# Changing a minibinder against a DUF6883 domain-containing protein

The binder covers a mixed surface on a DUF6883 domain-containing protein from Methylobacterium brachiatum: a strand running into a hydrophobic loop, the strands alongside, and a region of helix and loop rich in basic residues.

Target sequence: MPYGLWPAGFEVDRRKICLYLLNSNHPRGAAKAKFFIGVGFHPDEVWHLQDALCGHAVMANYRGITVAPFGLRYLFEGPFATPRGGMRKLRSVWQRDTENAGAAKFVTAIPL

Starting binder, 68 residues: ELSKPYLVYMTMSPEAKAKMKEWYELVEDVEVSNEEVKKAFEKLKALLTPEQAKIMDDYYKEQMPLRN

Modelled complex:
């Protein structure tokens, strides 16, 4: 990782947790919800999945950075800690918006 | 490293840039359907050259799986 390009932090919008990643009824996200609920995340404990996703965005999992039209996109791939105690392989994508030069915001996660 | 869609964005007219931002805001919203995202994308493409549109089509194809 080039010095100075690491974001100030990583944030996950609770709406992406509640309405999508832990929502078994979402038109596009049901498979992801099956995965995250299946490894032990509870829809009522949004903070737990937020923390786990932020914990995945570490240097050991860093795979690359891309200058996208509206900011920097960070790619992470590697072990993801789950409540049931196992590690699962996950790819996560984050973006630090050009206009909000601080934390990278969660874009998506893809179970591998 | 500058992506192809970044380079195209920099060459867009102000109107095209505005449509690009509108499209991207819909892409980020988990409650917006893929149909709505596609409609907004087609409005953007109407403002692009064929070469620009080709690059943006590839970018679109890269973004849509991230919504699934």
């Amino acid at each position: 990782m080039p010095y100075g390009l690491w974001p100030a932090g990583f944030e996950v919008d609770r709406r992406k947790i509640c309405l999508y990643l832990l929502n078994s009824n979402h038109p596009r996200g049901a498979a992801k919800a099956k995965f995250f609920i299946g490894v032990g995340f509870h829809p009522d404990e949004v903070w737990h999945l937020q923390d786990a996703l932020c914990g995945h965005a570490v240097m050991a999992n860093y795979r690359g950075i891309t200058v996208a039209p509206f900011g920097l996109r960070y790619l992470f791939e590697g072990p993801f800690a789950t409540p049931r105690g196992g590690m699962r392989k996950l790819r996560s994508v984050w973006q630090r918006d050009t206009e909000n030069a601080g934390a990278a915001k969660f874009v998506t996660a893809i179970p591998l | 490293e500058l992506s192809k869609p970044y380079l195209v964005y920099m060459t867009m007219s102000p109107e095209a840039k505005a449509k690009m931002k509108e499209w991207y805001e819909l892409v980020e919203d988990v409650e917006v359907s893929n149909e709505e995202v596609k409609k907004a994308f087609e409005k953007l493409k109407a403002l692009l050259t064929p070469e620009q549109a080709k690059i943006m089509d590839d970018y679109y194809k890269e973004q849509m799986p991230l919504r699934n």

All structures and binding outcomes here are computational predictions, not measured results.

In the starting complex, the binder's first two helices gather around target Val67, Ala68, Pro69 and Phe70. The loop after its second helix runs past target Arg15, Tyr20 and Arg28, and its C-terminal end reaches target Arg73 and Thr108. Each step alters the incumbent, the best binder so far, and is judged against it.

## Step 1: R67Y

Per the model, binding after R67Y moves downward. Binder Arg67, at the end of the fourth helix, hydrogen-bonds through its backbone to target Tyr20 and Arg28, and rests against Arg28 despite their shared charge. Tyrosine removes that charge, but the complex can no longer be modelled reliably. A rigid ring may fit here less well than a flexible chain. Arg67 stays.

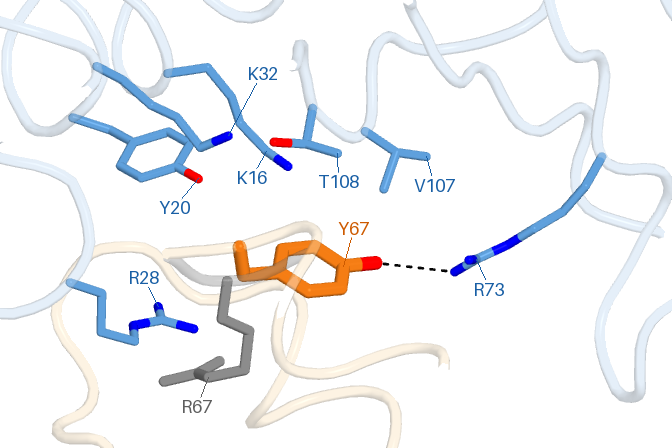
R67Y, with the old side chain in gray, the new one in orange, and target residues including Tyr20, Arg28 and Lys32 in blue. These views use one predicted model apiece and draw its polar contacts as dashes; some don't hold up in repeat predictions, and the text doesn't count them.

## Step 2: R67W

Carrying R67W, the binder is predicted to attach far less firmly. Again no dependable arrangement emerges, so the new contacts are unknown. The larger ring costs more than tyrosine does, which suggests limited room near target Tyr20 and Arg28. The change is dropped.

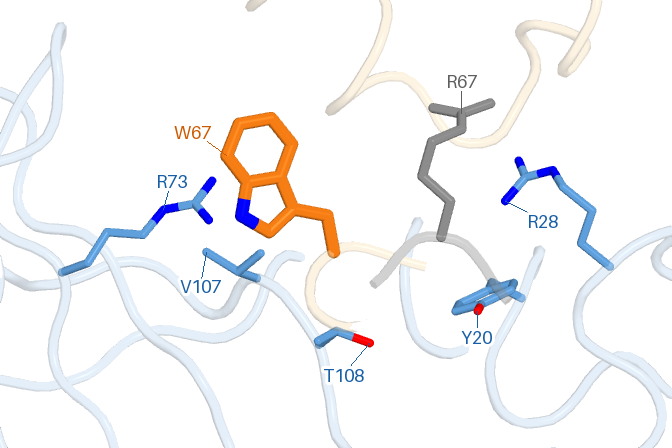
R67W laid onto the earlier design's pose, near target Tyr20, Arg28 and Thr108.

## Step 3: P5A

For P5A, the computed outcome is a tighter binder. Binder Pro5, in the first helix, only grazes target Pro69, whereas alanine settles against it. Binder Val30 also gains contact with target Leu19. A small, helix-friendly residue probably lets this helix sit closer to the target loop. P5A enters the incumbent.

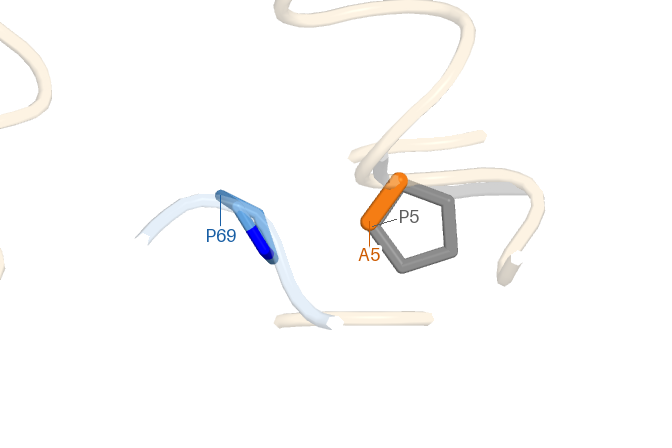
P5A beside target Pro69.

## Step 4: M20V+D29N+Y59F+L66H

M20V+D29N+Y59F+L66H is expected to make the binder looser. In the second helix, binder Met20 spans target Pro69 and Phe70, while the shorter valine reaches only Phe70. In the following loop, Asn29 gives up the salt bridge from Asp29 to target Arg15, and binder Glu31 loses its bridge to that arginine too. Binder Phe59 and His66 keep their predecessors' contacts with target Pro69 and Thr108, respectively. Lost packing and charge pairing are both plausible causes, and the set is discarded.

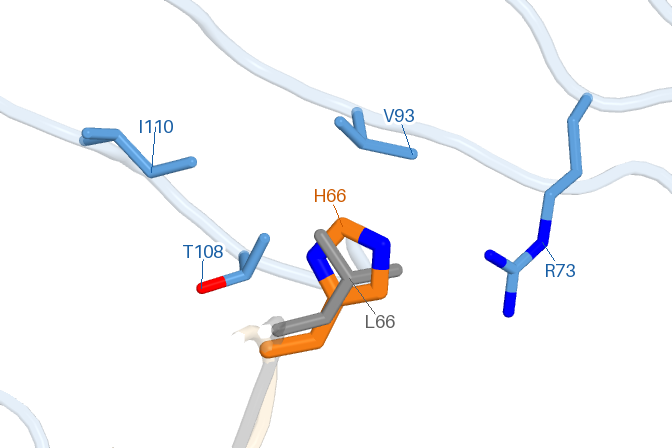
L66H among target Arg73, Val93, Thr108 and Ile110.

## Step 5: Y6F

With Y6F, modelled binding moves neither up nor down. Either ring at this first-helix position lies against target Val67 and Ala68, so the hydroxyl appears to add little. The incumbent keeps Tyr6.

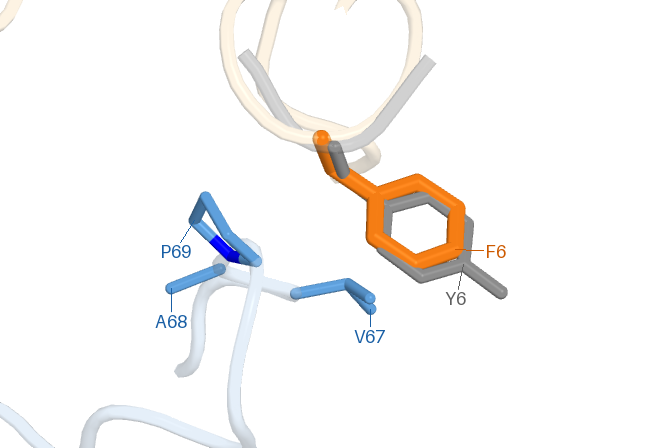
Y6F with target Val67, Ala68 and Pro69.

## Step 6: L2M+Y9W+M20L+Y59I

Carrying L2M+Y9W+M20L+Y59I, the binder is predicted to hold less firmly. Binder Leu20 preserves methionine's contacts, but Trp9 retains only target Phe70, where Tyr9 also touches Pro69. Binder Ile59 loses Pro69 as well, and Met2 loses target Val67. The backbone hydrogen bonds from binder Glu1 and Ser3 to Val67 disappear, although Ser3 now leans on that residue. The grip on this strand and loop seems to thin, with no single change identifiable as the cause. None is kept.

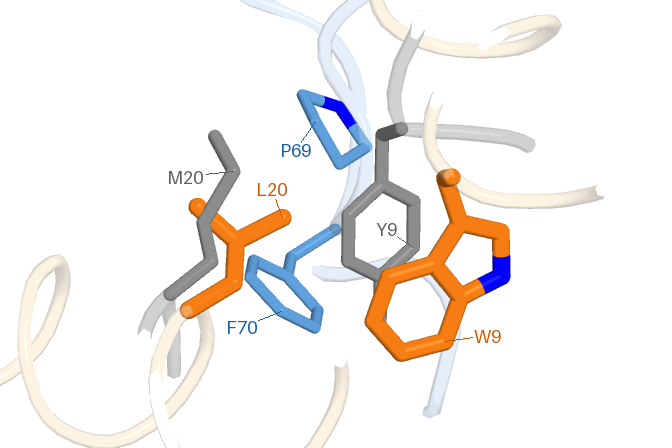
M20L and Y9W around target Pro69 and Phe70.

## Step 7: Q63E

The computed result for Q63E is tighter binding. Binder Gln63, in the fourth helix, hydrogen-bonds to target Arg73. Glutamate has nearly the same shape and turns that contact into a salt bridge, so the gain probably comes from adding a complementary charge where the geometry already fits. Q63E joins P5A in the incumbent.

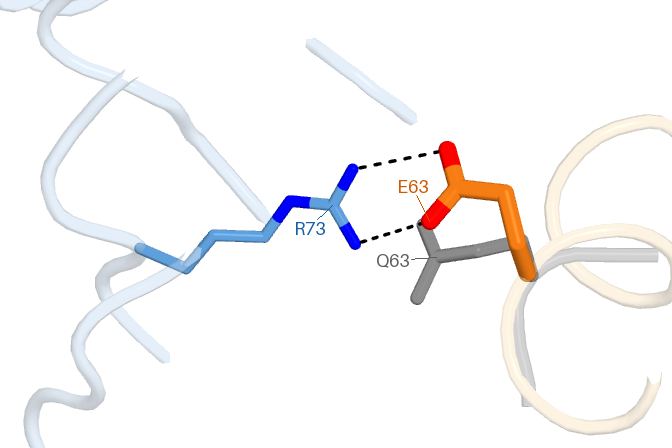
Q63E facing target Arg73.

## Step 8: V32A

V32A is expected to make the binder much looser. Alanine keeps the backbone hydrogen bond from this loop position to target Arg28, but the neighbours shift. Binder Val30 loses its own bond to Arg28 and binder Asp29 its salt bridge to target Arg15, while binder Glu28 picks up one with target Lys16. Valine's branched side chain may brace the loop. Val32 stays.

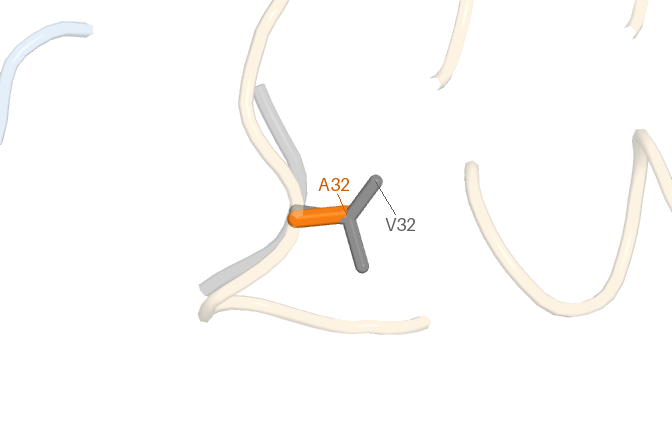
V32A, with no target residue close enough to be drawn.

## Step 9: Y24W+E31Y+Y59Q+N68H

Per the model, binding after Y24W+E31Y+Y59Q+N68H falls steeply. In the incumbent, binder Tyr24 touches target Phe70 and hydrogen-bonds to Arg73 and Gln95, and binder Glu31 pairs with target Arg15. Binder Tyr59 covers target Pro69, while the backbone of binder Asn68 bonds to target Tyr20 and Lys32. With all these sites altered, the binder has no trustworthy placement, and the loss cannot be apportioned. The incumbent stands.

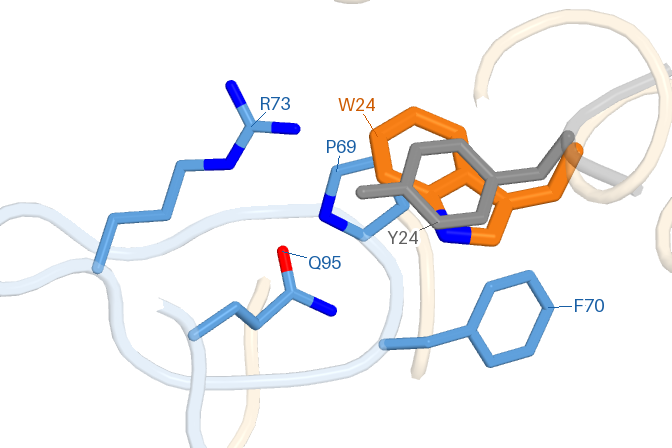
Y24W near target Pro69, Phe70, Arg73 and Gln95.

## Step 10: Y6R+E31T+L66A+R67S

Carrying Y6R+E31T+L66A+R67S, the binder is predicted to attach far more weakly. The set removes the ring lying across target Val67, Ala68 and Pro69, and an acid paired with target Arg15. It also shortens the side chains resting on target Val107, Thr108 and Arg28. How the variant would sit is uncertain, so lost packing is only a possible explanation. The set is dropped.

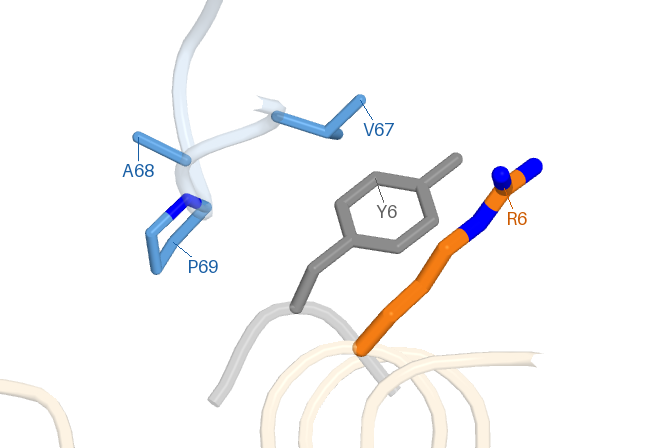
Y6R laid onto the earlier design's pose, beside target Val67, Ala68 and Pro69.

## Step 11: A5W

For A5W, the computed outcome is a much looser binder. Binder Ala5 already sits against target Pro69, and with tryptophan the model finds no convincing complex. There is probably too little space for so large a ring. Ala5 remains.

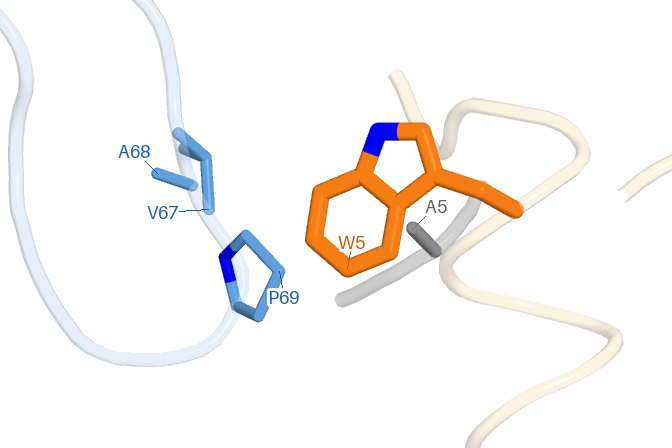
A5W next to target Val67, Ala68 and Pro69.

## Step 12: M20F

M20F is expected to loosen binding greatly. Like methionine, binder Phe20 lies against target Pro69 and Phe70, so the contacts do not explain the drop. A stiff ring may be hard to accommodate among its present neighbours. The incumbent keeps Met20.

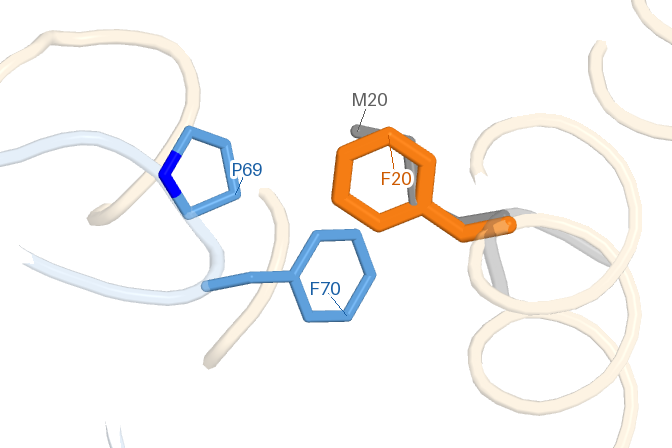
M20F against target Pro69 and Phe70.

## Step 13: K21F

After K21F, modelled binding moves sharply downward. Binder Lys21, in the second helix, lays its chain against target Phe70 and forms a salt bridge with target Glu99. Phenylalanine keeps only the packing. The position seems to suit a side chain with a nonpolar stem and a charged tip. Lys21 is retained.

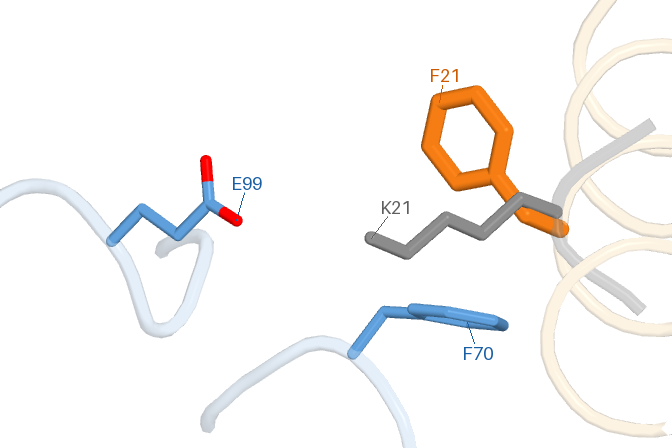
K21F with target Phe70 and Glu99.

## Step 14: A5Y

Carrying A5Y, the binder is predicted to attach less firmly. Tyrosine still touches target Pro69 but gains no further partner. Together with the larger loss for tryptophan, this suggests that extra bulk here gets in the way. Ala5 stays.

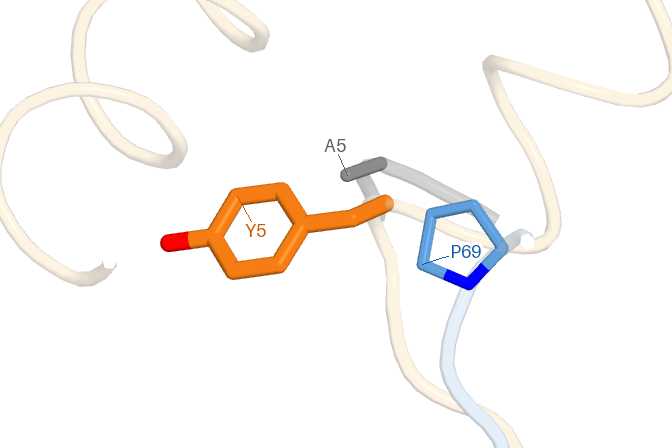
A5Y beside target Pro69.

## Step 15: L2P+Y9K+M20F+Y24F

The computed result for L2P+Y9K+M20F+Y24F is a tighter binder. Binder Pro2, like Leu2 in the incumbent, only brushes target Val67. Binder Lys9 keeps tyrosine's packing on target Pro69 and Phe70 and adds a hydrogen bond to the Pro69 backbone. Binder Phe20 touches both residues, as methionine does. Binder Phe24 stays on Phe70 but gives up the hydroxyl's bonds to target Arg73 and Gln95. Elsewhere, binder Lys21 loses its bridge to target Glu99, and binder Val30 its contact with target Leu19.

M20F alone is strongly unfavorable in step 12, so its effect may depend on its surroundings. Perhaps flexible Lys9 or the slightly smaller Phe24 makes room for it, but no variant tests this. All four changes enter the incumbent together.

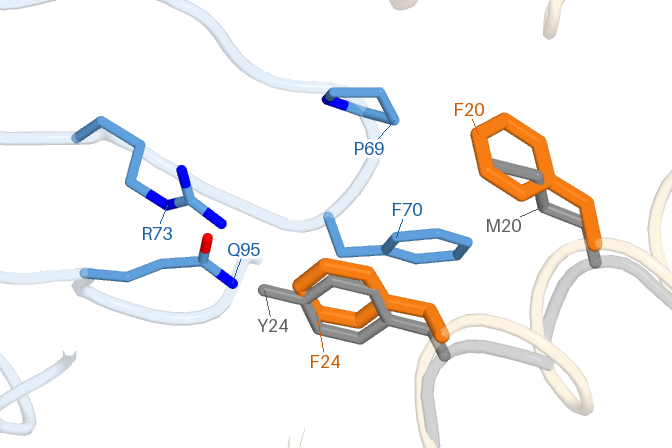
Y24F and M20F with target Pro69, Phe70, Arg73 and Gln95.

## Step 16: N34D

N34D is expected to leave the binder neither tighter nor looser. This third-helix position only skims target Arg28, and aspartate forms no salt bridge with it. Other contacts trade off: for example, binder Lys21 regains target Glu99, while binder Val32 loses its backbone bond to Arg28. Unlike binder Glu63, this acid seems too peripheral to help. Asn34 stays.

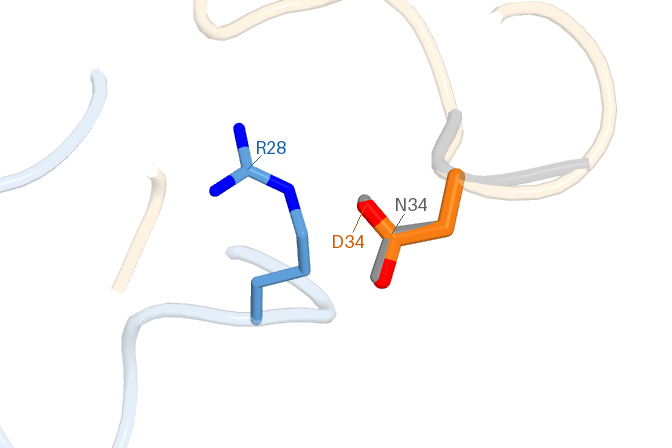
N34D near target Arg28.

## Step 17: P2V+Y6W+K9Y+L66S

Per the model, binding after P2V+Y6W+K9Y+L66S moves far downward. The set alters the binder's N-terminus, enlarges the ring over target Val67 to Pro69, removes the lysine bonded to the Pro69 backbone, and trims the leucine on target Thr108. Crowding around the target loop is conceivable, but no reliable structure is available to show it. Nothing is carried forward.

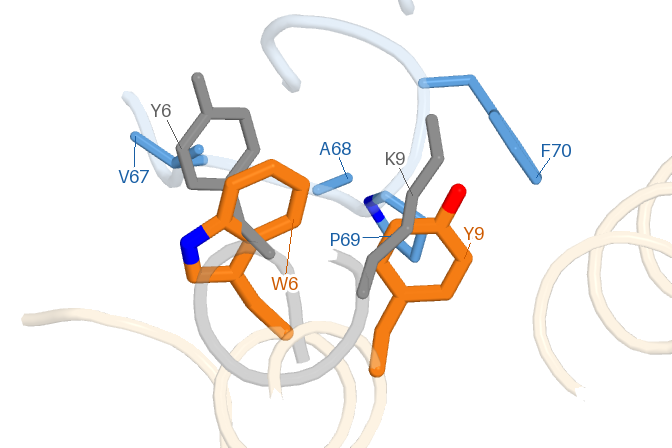
Y6W and K9Y along target Val67, Ala68, Pro69 and Phe70.

## Step 18: E1F+K9Y+F20M+R67D

Carrying E1F+K9Y+F20M+R67D, the binder is predicted to hold much less firmly. Binder Glu1 makes only glancing contacts, and positions 9 and 20 revert to their starting residues beside target Pro69 and Phe70. Binder Asp67 might seem a natural partner for target Arg28, but it lacks arginine's long packing surface. The binder's placement becomes uncertain, and the charge reversal cannot be judged separately. The incumbent is unchanged.

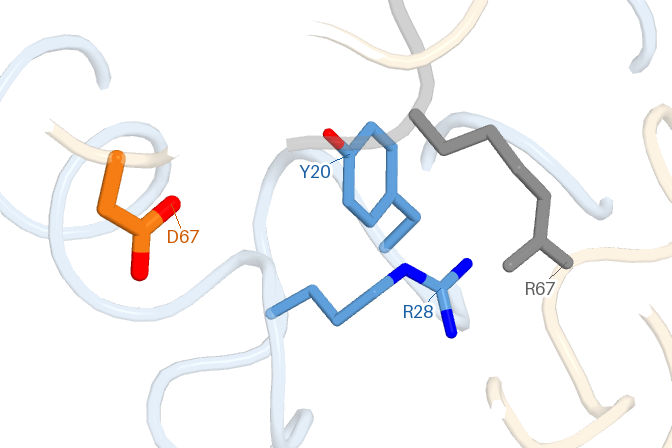
R67D laid onto the earlier design's pose, with target Tyr20 and Arg28.

## Step 19: V32A

For V32A on the present incumbent, the computed outcome is a looser binder. This time binder position 32 loses its own backbone hydrogen bond to target Arg28, although binder Val30 regains target Leu19. The penalty is smaller than in step 8, but both results fit the idea that valine holds the loop in shape. Val32 is kept.

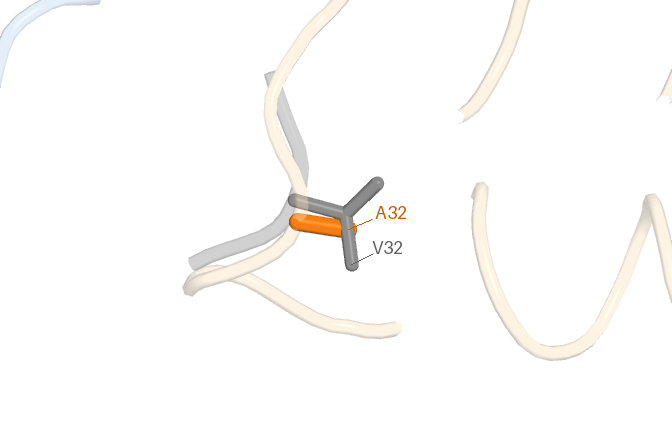
V32A, with no target residue near enough to appear.

## The overall best design

The best design is the incumbent from step 15, carrying L2P+P5A+Y9K+M20F+Y24F+Q63E. It is predicted to bind far better than the starting binder, and its interface is modelled with confidence.

Final sequence: EPSKAYLVKMTMSPEAKAKFKEWFELVEDVEVSNEEVKKAFEKLKALLTPEQAKIMDDYYKEEMPLRN

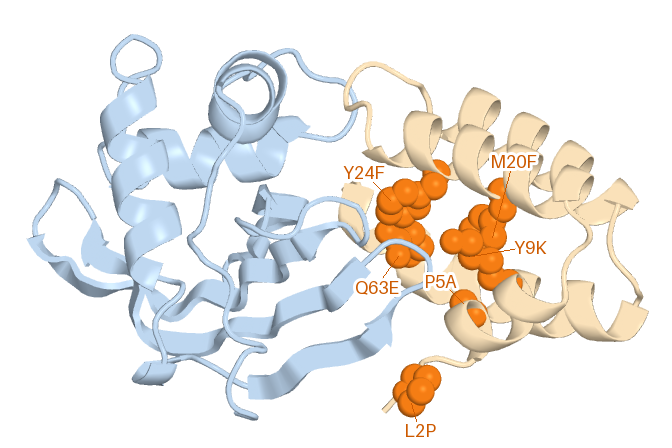
The whole final complex, with the target in pale blue, the binder in pale orange, and side chains that differ from the start as orange spheres.

## What this target wants from a binder

The predictions favor close, mostly nonpolar packing around target Val67 to Phe70. On the binder, that means a small residue at 5, tyrosine or phenylalanine at 6, and a lysine at 21 lying along target Phe70. Binder Lys9, Phe20 and Phe24 line the same loop, but are supported only as a group with Pro2. Binder Ser3 bonds to the backbone of target Val67, and binder Tyr59 covers target Pro69, though neither is tested alone.

The clearest favored charge pair is binder Glu63 with target Arg73. Around target Tyr20, His26, Arg28, Lys32 and Thr108, the hydrogen bonds come from the binder's backbone, at positions 30, 32 and 66 to 68. Here the predictions favor keeping Val32 and Arg67, probably for their shape.

They disfavor large rings at binder positions 5, 21 and 67, trimming Val32 to alanine, and introducing Phe20 alone. An added acid that only skims a target arginine, as at binder position 34, brings no predicted gain.